# Editing an antibody Fv against a Gfo/Idh/MocA-like protein

The target is a Gfo/Idh/MocA-like oxidoreductase N-terminal domain-containing protein from Pseudomonadota.

Target sequence: MKKINVAIVGSGYSTRIFHVPFFKNDHRFNVIKFFERSTTRALAWFPNIDIVSNFEKLLTDEVDLIVISQ

Starting Fv, numbered sequentially along each chain: VH: EVQLVQSGAEVKKPGASVKVSCKASGYDFTVRPTHWVRQAPGQGLEWIGGILPVLGIIKYRQKFQGRVTMTADTSTSTVYMELSSLRSEDTAVYYCARVRSSVVFGDVDATFDVWGQGTLVTVSS VL: DVQVTQSPSSLSASVGDRVTITCRSSQSIINIFGKLLLSWYLHKPGKAPQLLIYEASNRASGVPDRFSGSGSGTDFTLTISSLQPEDFATYYCMQGYSGSYTFGQGTKVEIK

All structures and binding effects described here are computed predictions, not measurements.

## Step 1: heavy S102A

With the starting design as the template, what does heavy S102A in CDR-H3 do?

Predicted binding is essentially unchanged, and the template stays. The serine hydrogen-bonds to the backbone of target D64 and pairs its own backbone with target I66. Alanine only grazes D64, while light F33 gains contact with target I68. The hydroxyl appears dispensable in this setting.

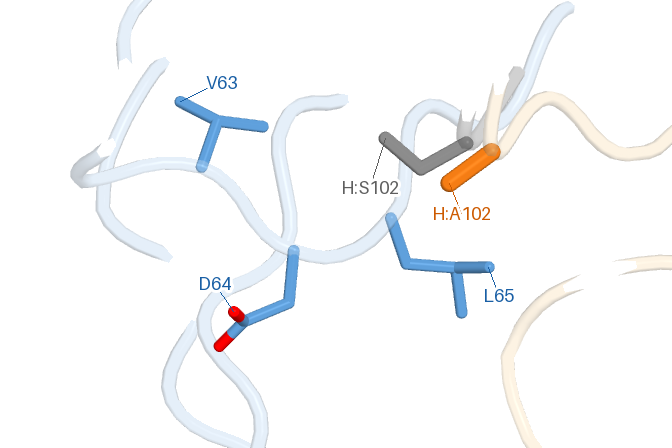
Heavy S102A beside target V63, D64 and L65, with the old side chain gray, the new one orange and target residues blue. Here and below, any dashes link polar atoms that lie close in one sampled model; the description keeps to bonds found in a majority of the models.

## Step 2: heavy S102I

How does a larger, branched residue fare here, as heavy S102I?

It comes out behind in the prediction. The serine's bonds to target D64 and I66 give way to a complex with no reliable arrangement. Since alanine is tolerated, added bulk beside the target's backbone is a likelier cause than the missing hydroxyl.

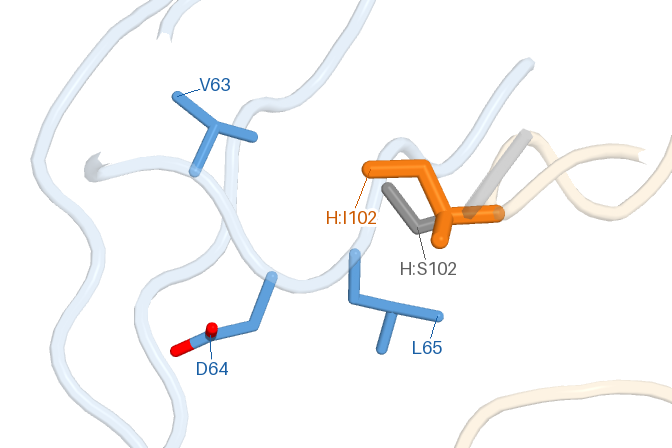
Heavy S102I beside target V63, D64 and L65.

## Step 3: heavy F105Y and light F33I

What follows from heavy F105Y in CDR-H3 with light F33I in CDR-L1?

The calculation disfavors the pair. In the template, heavy F105 rests on target V67, and light F33 lies against target V9, F35 and F55. The variant cannot be placed confidently. Either a hydroxyl on a nonpolar surface or the loss of the light-chain ring could be responsible.

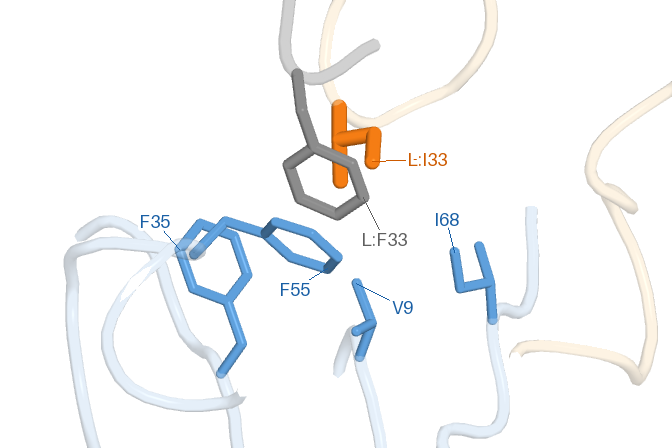
Light F33I with target V9, F35, F55 and I68.

## Step 4: heavy L55W and F105Y

What if heavy F105Y comes with heavy L55W in CDR-H2?

Predicted binding is reduced. The template's leucine meets the helical target residue F22, and its phenylalanine meets target V67, but the variant's contacts are uncertain. Tryptophan may be too large, although the tyrosine could also account for the result.

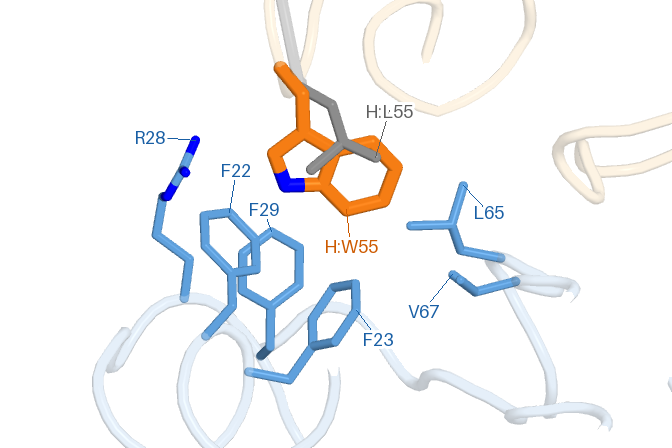
Heavy L55W, laid onto the template's pose, with target F22, F23, R28 and F29.

## Step 5: heavy V54D and L55E

How does CDR-H2 respond to heavy V54D and L55E?

The variant is inferior by the score and has no dependable pose. Heavy V54 ordinarily touches target F29 and makes a backbone hydrogen bond to target R28, while heavy L55 covers target F22. Carboxylates are costly to remove from water and probably suit this aromatic patch poorly, even with an arginine nearby.

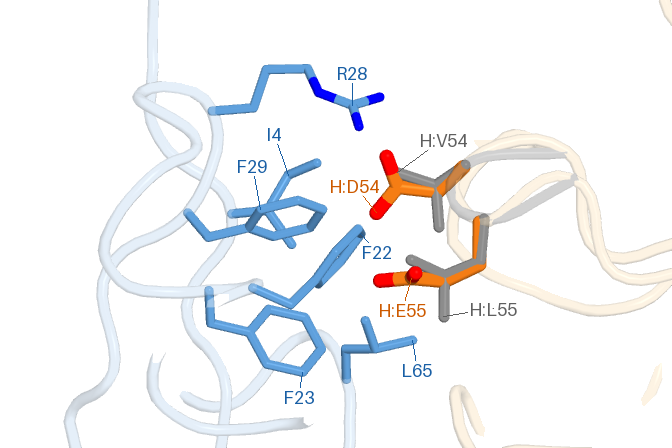
Heavy V54D and L55E, laid onto the template's pose, near target F22, F23, R28 and F29.

## Step 6: heavy V103L and F105Y

Where do heavy V103L and F105Y, both in CDR-H3, leave the design?

It falls behind the template in the prediction. Heavy V103 sits on target I66 and I68, and heavy F105 on the intervening V67, so both edits alter contacts with one strand. No clear binding mode emerges for the variant, and the longer leucine's effect cannot be separated from the tyrosine's.

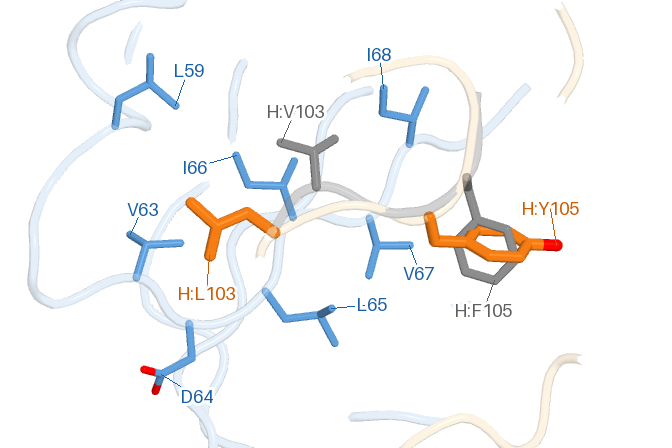
Heavy V103L and F105Y along target L65, I66, V67 and I68.

## Step 7: heavy F112P

What is the effect of heavy F112P, near the end of CDR-H3?

The score is about level, so the template is kept. Neither residue touches the target consistently, which may explain why so drastic a substitution is tolerated. Elsewhere, heavy L55 picks up target F23.

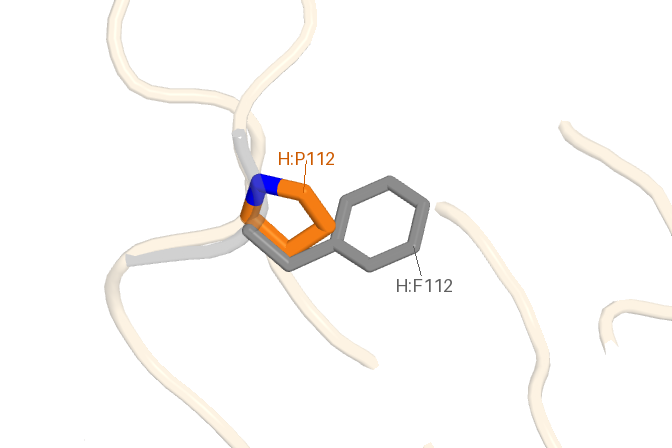
Heavy F112P, with no target residue close enough to draw.

## Step 8: heavy V104A

What happens when heavy V104A shortens a side chain in the middle of CDR-H3?

Predicted binding is greatly improved, and this variant becomes the template. Valine packs against target L65 and V67, with a backbone hydrogen bond to target I66. Alanine gives up that packing but bonds backbone to backbone with both I66 and I68. Heavy L55 also reaches target F23.

The smaller side chain plausibly lets the loop lie closer along the target strand, pairing with it as neighbors do in a β-sheet. The F23 contact is a weaker explanation, since it also appears in step 7 without benefit.

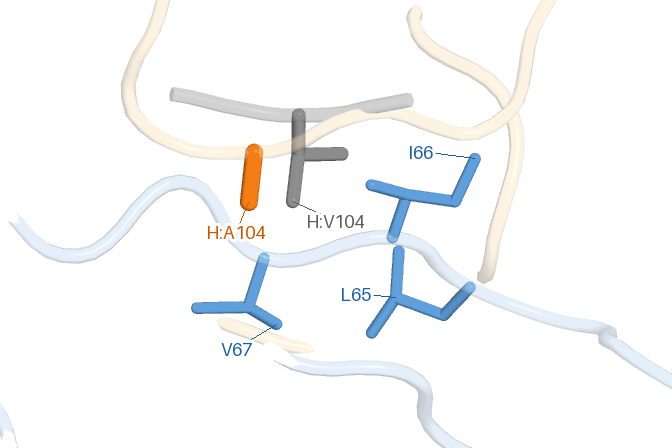
Heavy V104A against target L65, I66 and V67.

## Step 9: heavy F105L and light K35Y

How do heavy F105L and light K35Y, in CDR-L1, compare with the new template?

The calculation has no clear preference, and neither edit is kept. Heavy position 105 trades target V67 for H19. Light position 35 trades a salt bridge with target E56 for packing against target F55. The exchanges may each be neutral, or they may cancel.

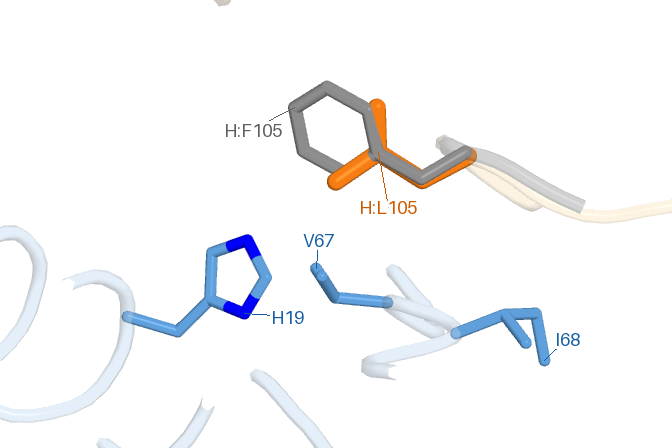
Heavy F105L with target H19, V67 and I68.

## Step 10: light I32Q and F33E

What do light I32Q and F33E do in CDR-L1?

They put the design far behind in the prediction, with no trustworthy placement. In the template, light I32 makes a backbone hydrogen bond to target R37, and light F33 nestles among target V9, F35 and F55. A charge in that hydrophobic cluster is a likely cause, though the glutamine may contribute.

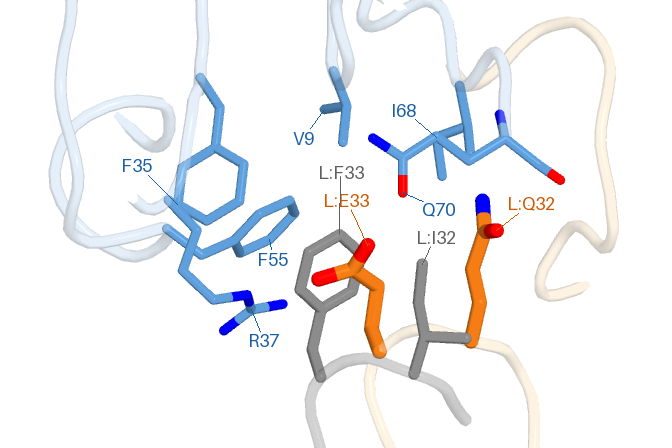
Light I32Q and F33E near target V9, F35, R37 and F55.

## Step 11: heavy V54L and F105Y

How does heavy V54L perform alongside heavy F105Y?

The calculation strongly disfavors it. The original residues contact target R28, F29 and V67, whereas their replacements cannot be located with confidence. Every variant carrying heavy F105Y has now lost, which casts suspicion on the hydroxyl, although that edit is never tested alone.

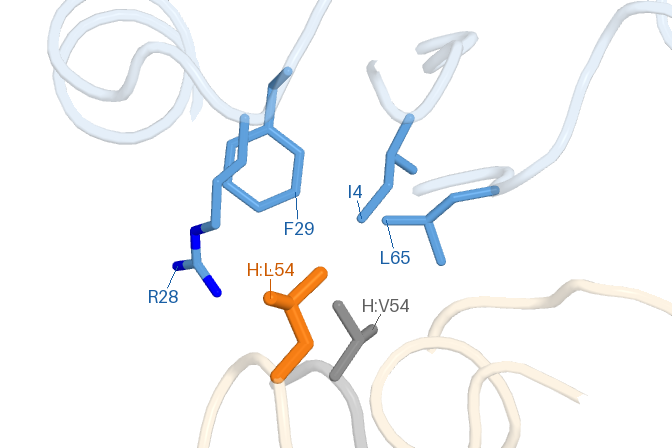
Heavy V54L with target I4, R28, F29 and L65.

## Step 12: heavy S102A and light L36N

What results when heavy S102A returns with light L36N in CDR-L1?

Predicted binding is reduced. Alanine keeps the packing on target L65 and the backbone bond to target I66, but loses the serine's bond to target D64. Light position 36 has no lasting target contact before or after. The hydroxyl may matter more in this template than in step 1, or asparagine may unsettle CDR-L1 indirectly.

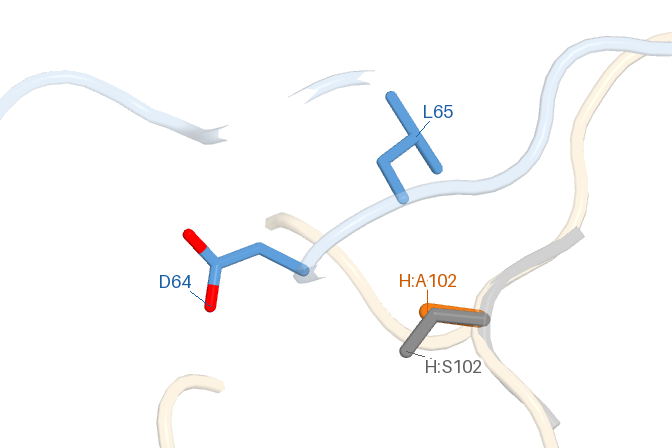
Heavy S102A beside target D64 and L65.

## Step 13: heavy V31I and V108I

What comes of heavy V31I in CDR-H1 together with heavy V108I in CDR-H3?

The pair is superior by the score and joins the template. Heavy I31 keeps target I4 and adds D64, while heavy I108 keeps target F55 and shifts from I68 to I66. Light F33 gains target L58, and light K35 exchanges its salt bridge with target E56 for packing on target F55. Slightly longer side chains may fill the interface better, but neither edit can be credited alone.

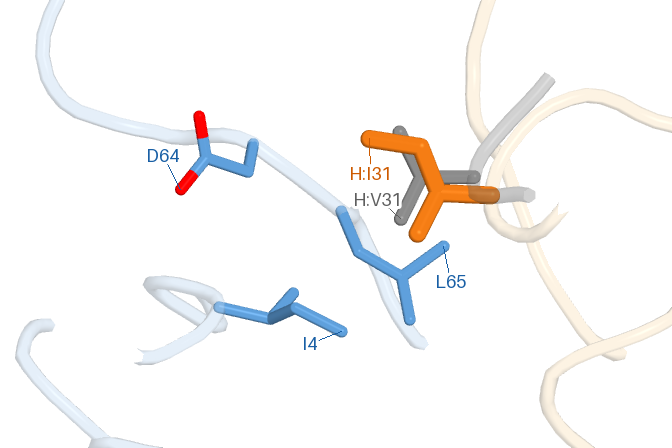
Heavy V31I with target I4, D64 and L65.

## Step 14: heavy V54I and S101Y

How does the design fare with heavy V54I in CDR-H2 and heavy S101Y in CDR-H3?

It comes out ahead in the prediction, and both edits are carried forward. Heavy I54 retains the contacts with target R28 and F29 and adds I4. Heavy S101 has no regular partner, whereas tyrosine reaches target F55 and L59. Heavy V103 also gains packing on target I66. Broader hydrophobic coverage probably helps, though each edit's share is unknown.

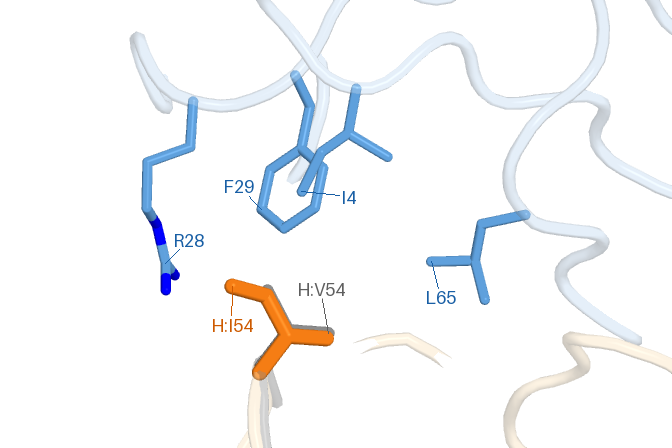
Heavy V54I with target I4, R28, F29 and L65.

## Step 15: heavy S102W and G106D

What do heavy S102W and G106D bring to CDR-H3?

The variant is far inferior by the score. Tryptophan only brushes target I66, losing the serine's backbone bond there and its packing on target L65. Glycine lightly touches target I68, whereas aspartate meets target Q70. Heavy F105 leaves target I68 and gains F23, and heavy I108 loses target F55 and I66. Together, these shifts suggest that added bulk or charge displaces the loop from the strand.

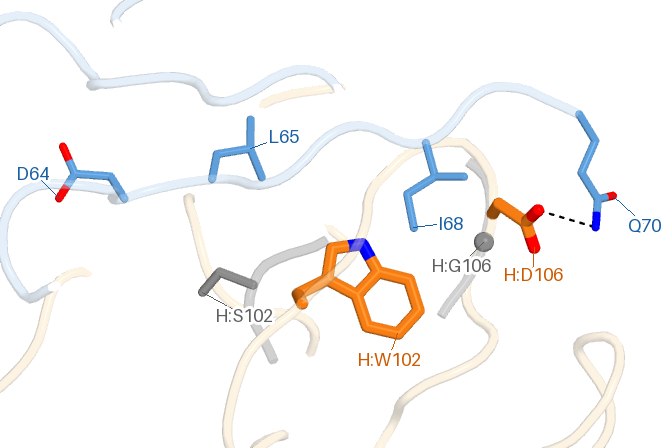
Heavy S102W and G106D with target D64, L65, I68 and Q70.

## Step 16: heavy A104G and D107S

What happens when heavy A104G and D107S trim side chains in CDR-H3?

Predicted binding is sharply reduced. Glycine retains the backbone bonds to target I66 and I68, and heavy position 107 still only skims I68. Heavy V103 loses target I66 and heavy F105 loses target I68, while heavy S102 regains its bond to target D64 and heavy I108 regains I68.

These mixed changes do not explain so large a drop. Glycine may make the loop too flexible, or the aspartate may have supported its shape.

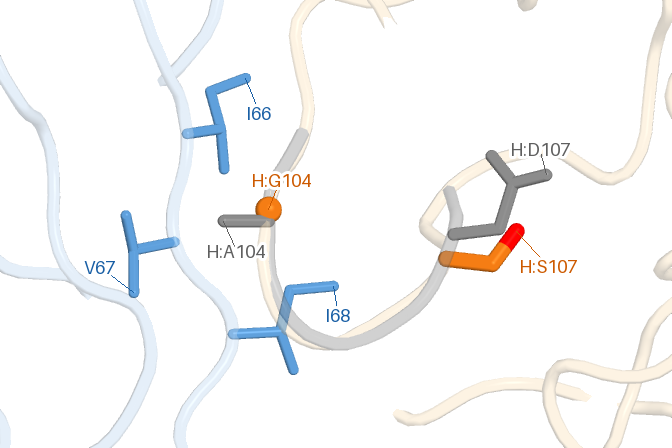
Heavy A104G and D107S along target I66, V67 and I68.

## Step 17: heavy G106A

What does the added methyl group of heavy G106A do?

Predicted binding is about the same, and the template stands. Alanine packs against target I68, which glycine scarcely reaches. Light F33 also gains I68 while heavy F105 loses it, so the new packing may largely replace the old.

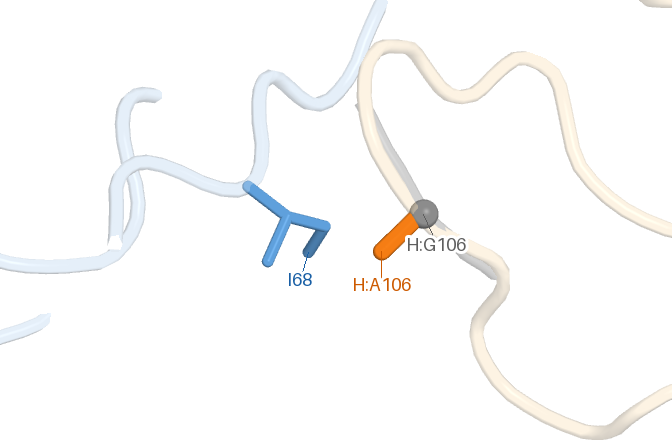
Heavy G106A beside target I68.

## The design with heavy V31I, V54I, S101Y, V104A and V108I

The template from step 14 is the best overall. It comes out far ahead of the start in the prediction, with a confidently modelled interface.

Its sequence: VH: EVQLVQSGAEVKKPGASVKVSCKASGYDFTIRPTHWVRQAPGQGLEWIGGILPILGIIKYRQKFQGRVTMTADTSTSTVYMELSSLRSEDTAVYYCARVRYSVAFGDIDATFDVWGQGTLVTVSS VL: DVQVTQSPSSLSASVGDRVTITCRSSQSIINIFGKLLLSWYLHKPGKAPQLLIYEASNRASGVPDRFSGSGSGTDFTLTISSLQPEDFATYYCMQGYSGSYTFGQGTKVEIK

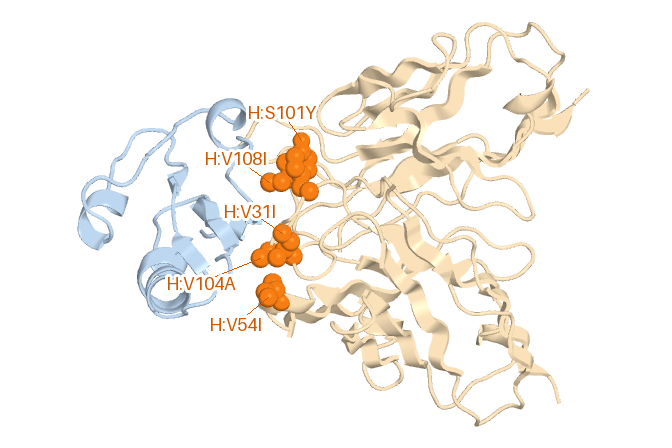
The whole complex, with the target pale blue, the binder pale orange and side chains that differ from the start as orange spheres.

## What this target wants from a binder

The predictions favor a CDR-H3 that pairs its backbone with target I66 and I68. Alanine is the preferred residue tried at heavy 104, and heavy 102 suits a small residue, with serine the safest. Around this pairing, nonpolar heavy V103, F105 and I108 cover the strand and nearby target H19 and F55, while aromatic heavy Y101 reaches target F55 and L59.

On the flanks, the calculation favors aliphatic residues at heavy 31, 54 and 55, against target I4, F22, F23 and F29. It also favors keeping light I32 and the ring of light F33 at the patch formed by target V9, F35, F55 and L58.

The predictions argue against valine at heavy 104 and bulk at heavy 102. On the less certain evidence of paired edits, they also disfavor acidic residues at heavy 54, 55 and 106 or light 33, tyrosine at heavy 105, and glycine at heavy 104.